The starting design was a 114-residue nanobody, modelled against a YbjN domain-containing protein from Lachnospiraceae.

Target: MFTRKEDRLLKTLNDFYDYVTSQGIDKNAIYEETGEGFAVVSFPERGEKDCIYNIAIVFYENDNDVEIYVRKPIKDFDELTLLRKLNSLNCEYTDVTFLVDENMLTVKSHLLSQGKLENVLIKMVSDVQLAQTEFIKI

Starting nanobody: QVQLVESGGGLVQAEGSLRLSCLVSGDISIFFVIGWYRQAPGKQREFVARIIMGTRIQYADSVRGRFTISKDNSKKTLYLQMGSLQPEDTAVYYCRLGNSRVYWGQGTQVTVSS

The nanobody sat on a face of β-strands. Its CDR1 and CDR2 loops covered the target's F38, V58 and Y69, while its R56, R96 and framework K71 formed salt bridges with acidic target residues. Numbering is sequential along each chain, with no antibody scheme applied. All structures and binding effects here are model predictions, not experimental findings.

## Variant 1: S29M + V33A + R56S

The binder's S29 made a backbone hydrogen bond to target R71, and its V33 lay against target E33 and F38. Its R56 rested on target Y60 and formed salt bridges with D65 and E67. The variant ranked lower than the start and had no reliable pose. Serine cannot form those bridges, one plausible cost among several.

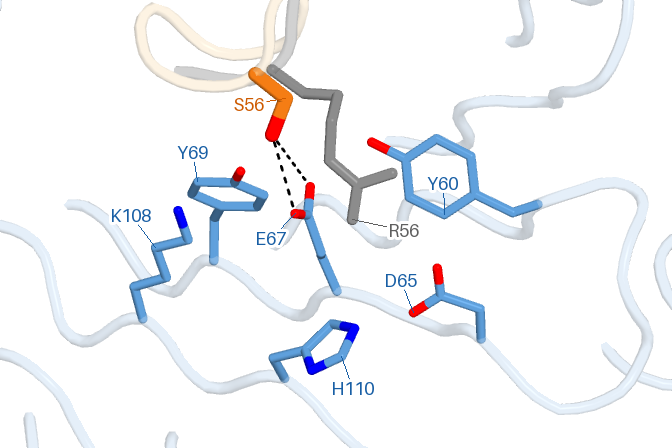
R56S near target Y60, D65 and E67, with the old side chain gray, the new one orange and target residues blue. Each close-up shows one of several predicted models, with close polar atoms joined by dashes; the text goes by what most predictions agree on, which may be fewer bonds.

## Variant 2: S29K + V33F + M53V

Alongside binder positions 29 and 33, this changed M53, which nestled against target A56, Y69 and R71. The modelled interface deteriorated, leaving the placement uncertain. Valine may have been too short to replace methionine, or phenylalanine too bulky beside target F38.

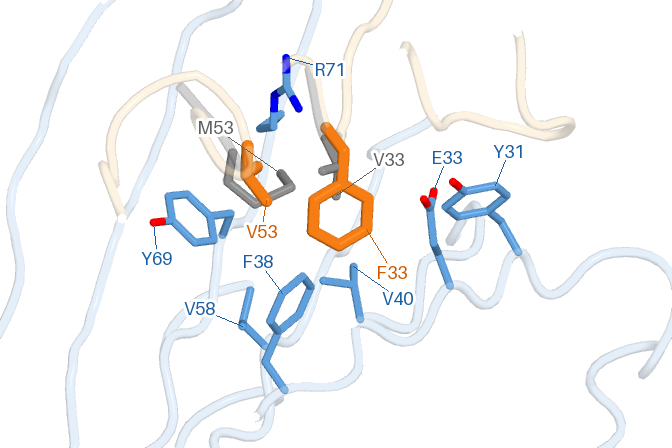
M53V and V33F near target E33, F38, Y69 and R71.

## Variant 3: T55D + R56Y + G98R

The binder's T55 hydrogen-bonded to target Y69 and K108, R56 held its salt bridges, and G98 grazed target E33. Binding was predicted to be worse, with no dependable pose. Trading a positive charge for a negative one in CDR2 probably suited the target's acidic D65 and E67 poorly.

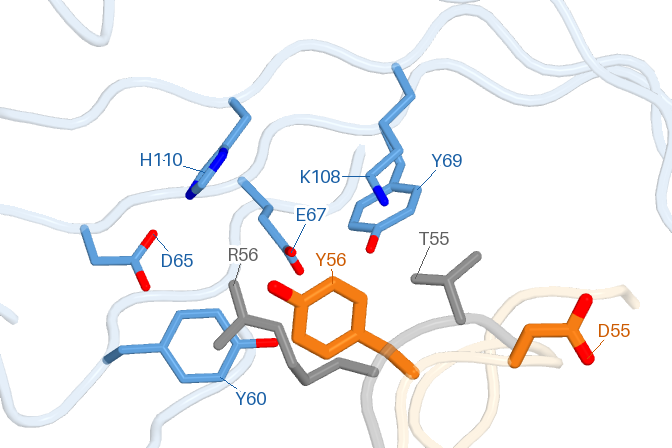
R56Y and T55D, laid onto the earlier pose, near target D65, E67, Y69 and K108.

## Variant 4: D27Y + S29F + S100I

The binder's D27 sat near a like charge, target E102, while S29 bonded to target R71 and S100 brushed target Y31. This combination ranked lower and did not settle into a pose. Any relief of repulsion may have been outweighed by placing two aromatic rings beside a polar target loop.

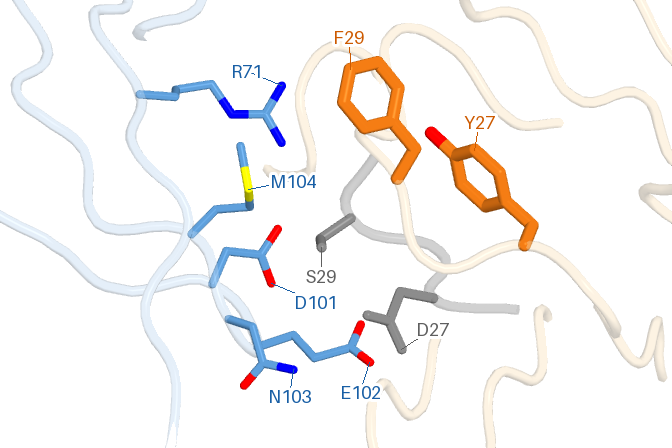
S29F and D27Y, laid onto the earlier pose, near target R71, D101 and E102.

## Variant 5: S29R + R50L + T55M

Here the binder's R50, which leaned on target F38, changed along with the hydrogen-bonding S29 and T55. The modelled interface deteriorated, and no trustworthy pose emerged. Arginine might seem a match for the target's D101 and E102, but size may matter more than charge at binder position 29.

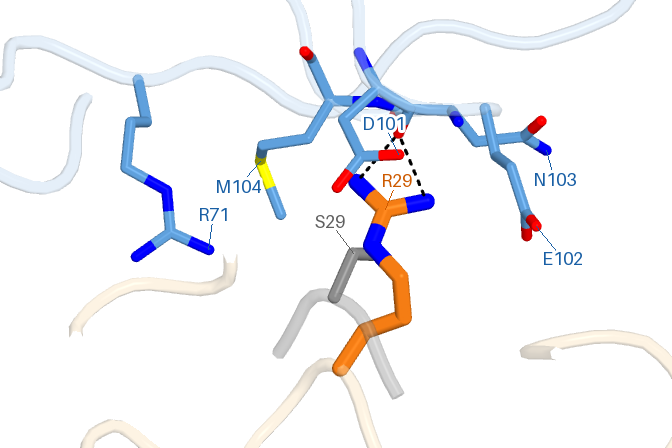
S29R near target R71, D101 and E102.

## Variant 6: D27E + R56K + G98L

These mutations kept the charges of binder D27, near target E102, and R56, paired with target D65 and E67. They also enlarged G98, beside target E33. The variant was predicted to bind worse, its position unresolved. Lysine lacks arginine's flat, multiply hydrogen-bonding tip, though leucine could also have crowded CDR3.

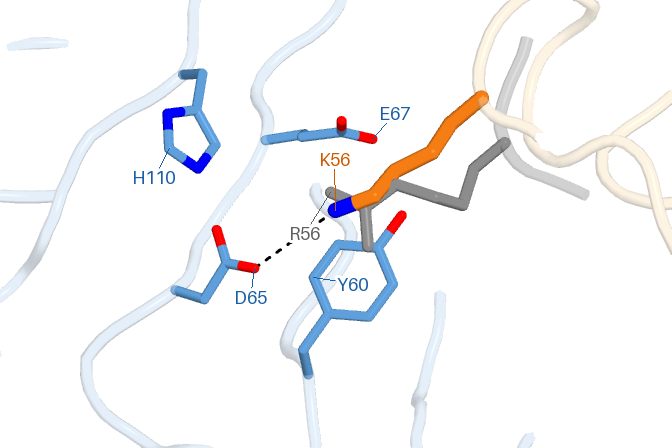
R56K near target Y60, D65 and E67.

## Variant 7: F32L + I52L + T55V

The binder's F32 touched target S42 and N54, I52 touched target F38 and V58, and T55 bonded to target Y69 and K108. The design ranked lower, with no clear pose. Valine resembles threonine but lacks its hydroxyl, so lost polarity is one possible cause.

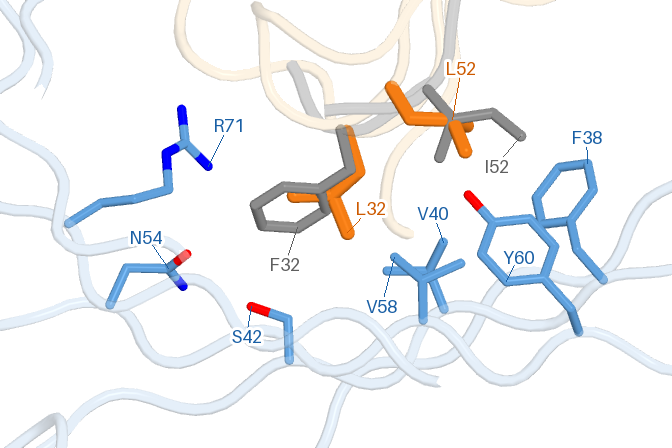
F32L and I52L near target F38, S42, N54 and V58.

## Variant 8: I28R + V33H + T55I

The binder's I28 had no lasting target contact, whereas V33 met target E33 and F38, and T55 made its hydrogen bonds. Predicted binding worsened, and the pose was again uncertain. A polar ring beside target F38 and a greasy side chain beside K108 may both have been mismatches.

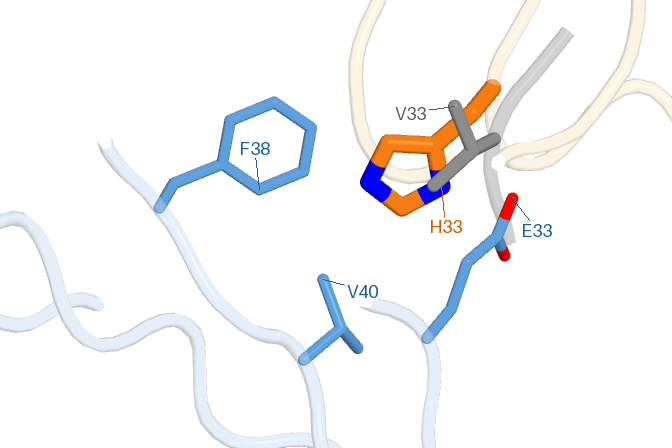
V33H near target E33, F38 and V40.

## Variant 9: F32L + N99S + S100D

The binder's F32 lay on target S42 and N54. In CDR3, N99 had no consistent contact and S100 skimmed target Y31. The modelled interface improved, and this became the running best.

Binder L32 now packed against target Y31 and V40, while S99 and D100 made only glancing contact. Binder D27 and S29 gained hydrogen bonds to target N103 and the D101 backbone, respectively, although T55 lost its bond to Y69. Leucine may have let CDR1 settle better, but it also appeared in variant 7, so the accompanying mutations evidently mattered.

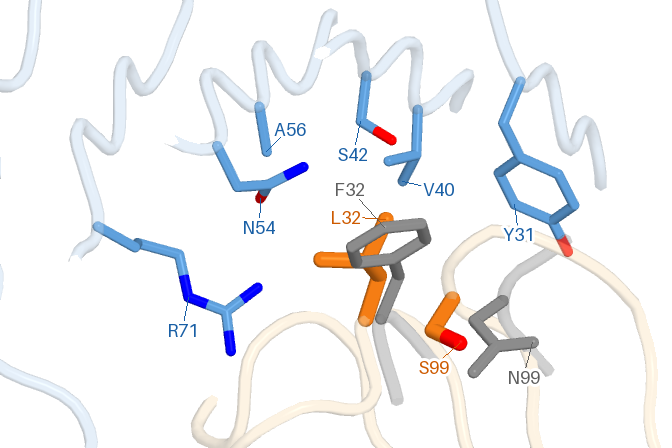
F32L and N99S near target Y31, V40, S42 and N54.

## Variant 10: I52V + R56F + R101M

The binder's I52 contacted target F38 and V58, R56 paired with target D65 and E67, and R101 brushed target Y31. The variant ranked far below the running best and lacked a credible pose. Phenylalanine cannot pair with acids, which probably hurt, and valine offered less packing surface.

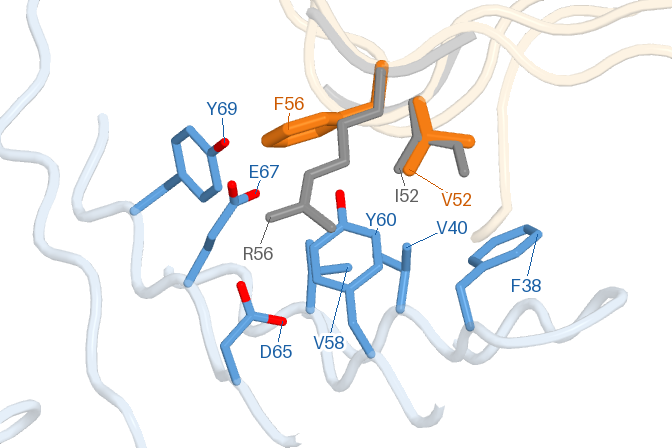
R56F and I52V, laid onto the earlier pose, near target F38, V58, D65 and E67.

## Variant 11: I28L + G98A

The binder's I28 still had no stable contact, and G98 only grazed target Y31 and E33. This pair was predicted to bind better and was carried forward.

Binder A98 packed against target E33. The backbone of L28 hydrogen-bonded to target E102, as did both the backbone and side chain of S29, while I30 lost contact with target M104. Leucine may have helped by reshaping CDR1, and alanine by filling a small gap.

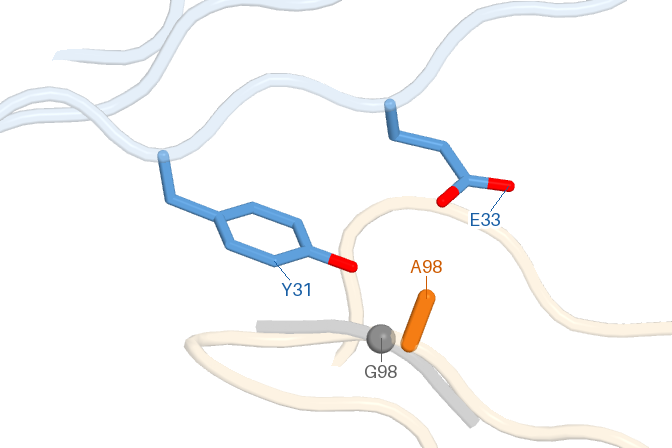
G98A near target Y31 and E33.

## Variant 12: G54N + T55S

The binder's G54 made no regular contact, and T55 by now only brushed target Y69. The ranking was essentially unchanged, so the running best stayed. The new asparagine hydrogen-bonded to target D101, and the serine lightly touched target E67, Y69 and K108. An exposed hydrogen bond may gain little over one made with water.

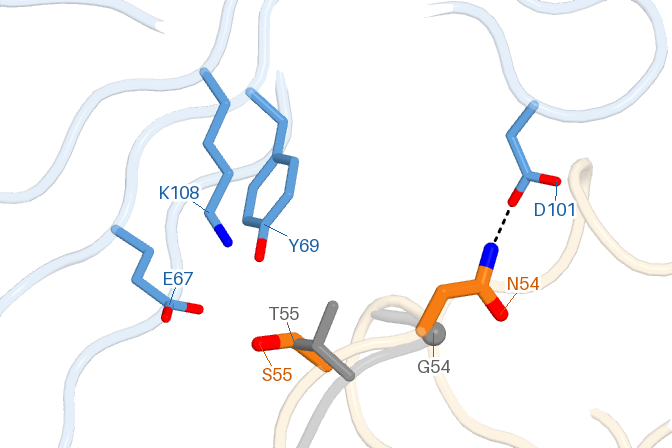
T55S and G54N near target E67, Y69, D101 and K108.

## Variant 13: L28I + R56Q + V102I

The binder's L28 bonded to target E102, R56 bridged to target D63, D65 and E67, and V102 skimmed target Y31. The modelled interface deteriorated sharply.

Binder Q56 still rested on target Y60 but had no salt bridges, suggesting that packing alone was insufficient there. However, binder positions 28 and 29 also lost their hydrogen bonds to target E102, so the charge may not explain everything.

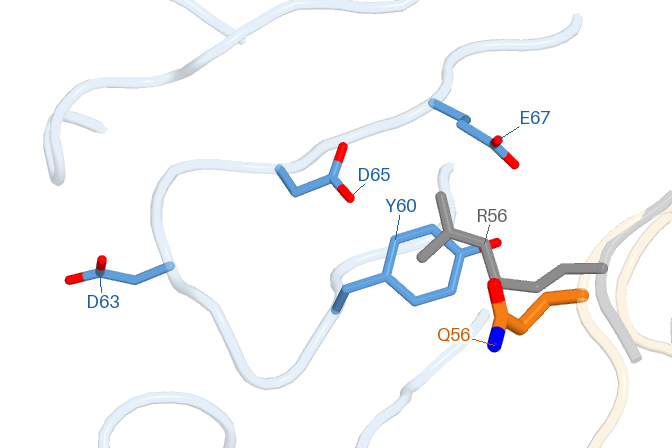
R56Q near target Y60, D63, D65 and E67.

## Variant 14: L32V + I52L + S99A

The binder's L32 touched target Y31, V40 and S42, I52 touched target F38, and S99 grazed target Y31. Predicted binding stayed about level, and the mutations were not kept. Binder V32 retained only target Y31, while L52 reached V40 and Y60 as well as F38. These and other gains and losses may have cancelled.

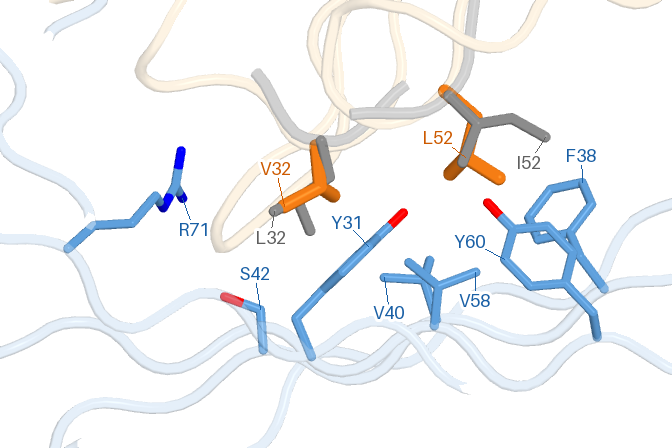
L32V and I52L near target Y31, F38, V40 and Y60.

## Variant 15: V33L + T55E + V102T

The binder's V33 packed against target E33 and F38, while T55 and V102 lightly touched target Y69 and Y31, respectively. The variant ranked higher and became the running best.

Binder L33 extended to target V40, which L32 stopped touching, and I30 regained target M104. Binder E55 formed a salt bridge with target K108 despite the nearby like charge of E67, while T102 remained peripheral. Leucine's reach and the new charge pair are both plausible contributors.

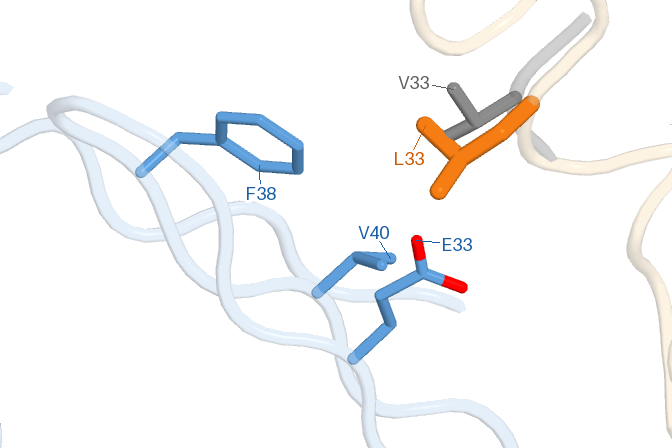
V33L near target E33, F38 and V40.

## Variant 16: L32F + R56W

The binder's L32 lay against target Y31 and S42, and R56 rested on target Y60 while pairing with E67. The result was predicted to bind far worse, with no convincing pose. The start had accommodated phenylalanine at position 32, which makes losing the arginine the likelier cause.

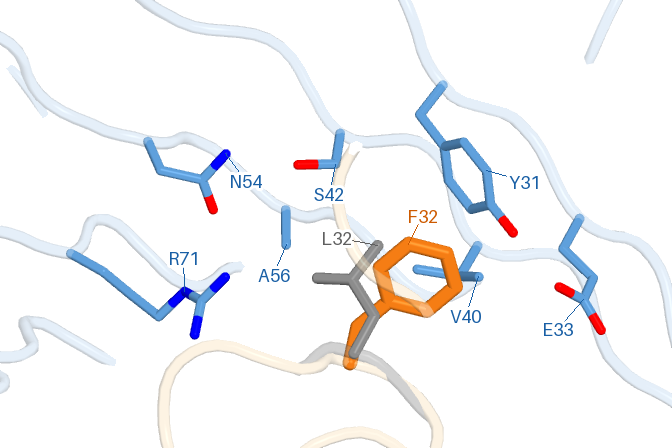
L32F, laid onto the earlier pose, near target Y31, V40 and S42.

## Variant 17: S29Y + R50F + M53V

The binder's S29 now hydrogen-bonded to target R71, D101 and E102. Its R50 lay on target F38, and M53 on target A56, Y69 and R71. The ranking fell steeply, and the placement became unreliable. Tyrosine probably could not fit serine's tight polar niche, though the CDR2 mutations may also have cost packing.

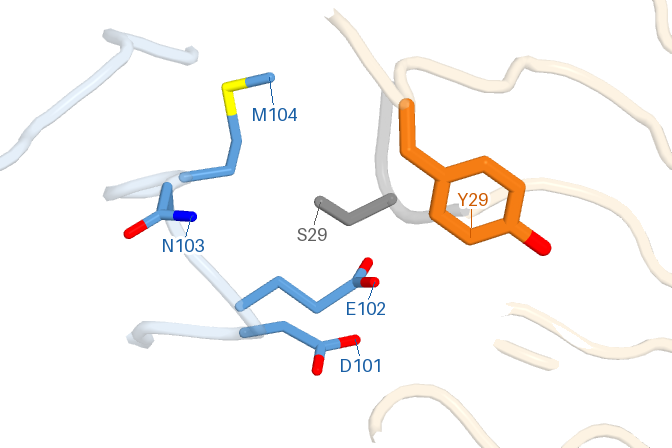
S29Y, laid onto the earlier pose, near target D101, E102 and N103.

## Variant 18: L28I + L33F + S99N

The binder's L28 bonded to target E102, L33 covered target E33, F38 and V40, and S99 brushed target Y31. The modelled interface deteriorated greatly, leaving no well-defined pose. Phenylalanine may have overfilled its site, and isoleucine may again have disturbed CDR1.

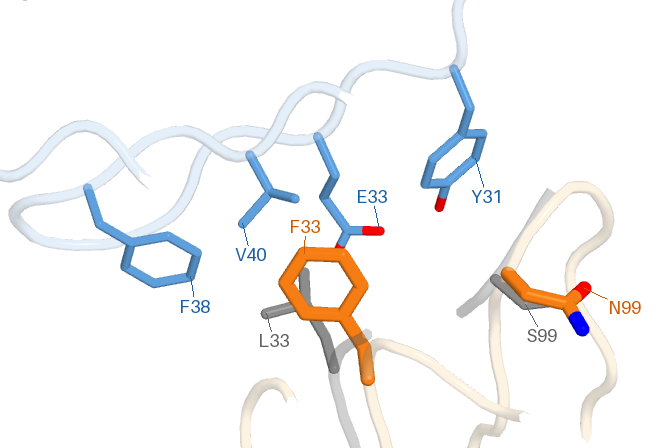
L33F and S99N near target Y31, E33, F38 and V40.

## What this target wants

The best design overall was variant 15, carrying I28L + F32L + V33L + T55E + G98A + N99S + S100D + V102T. It ranked far higher than the start, with a confidently predicted interface.

Final nanobody: QVQLVESGGGLVQAEGSLRLSCLVSGDLSIFLLIGWYRQAPGKQREFVARIIMGERIQYADSVRGRFTISKDNSKKTLYLQMGSLQPEDTAVYYCRLASDRTYWGQGTQVTVSS

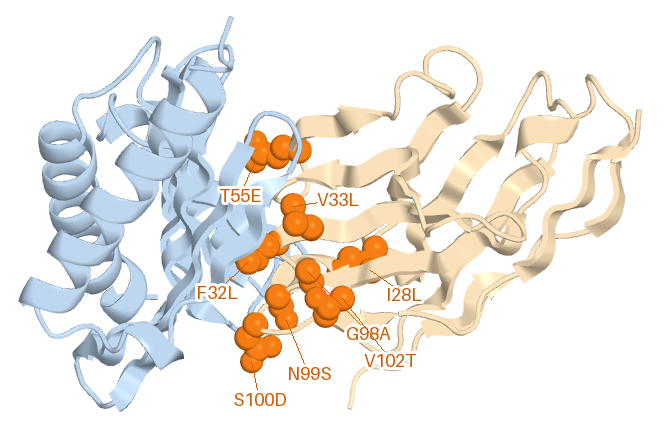
The final complex, with the target pale blue, the binder pale orange and side chains that differ from the start as orange spheres.

Mutations always came in groups, so individual preferences remain inferences. On the strand face, the predictions favor medium aliphatic side chains: binder L32 and L33 over target Y31, F38 and V40, isoleucine or perhaps leucine at 52, and M53 against target Y69. Binder A98 suits the small space beside target E33.

Around that core, they favor polar partners. Binder L28 and S29 supply hydrogen bonds to the target's D101–E102 loop, supported by framework N73. Binder R56, E55 and R96 pair with target E67, K108 and E33, respectively.

The predictions argue against replacing binder R56, even with lysine, or enlarging S29. They also disfavor rings at binder position 33, hydrophobic side chains at 55 and bulky ones at 98.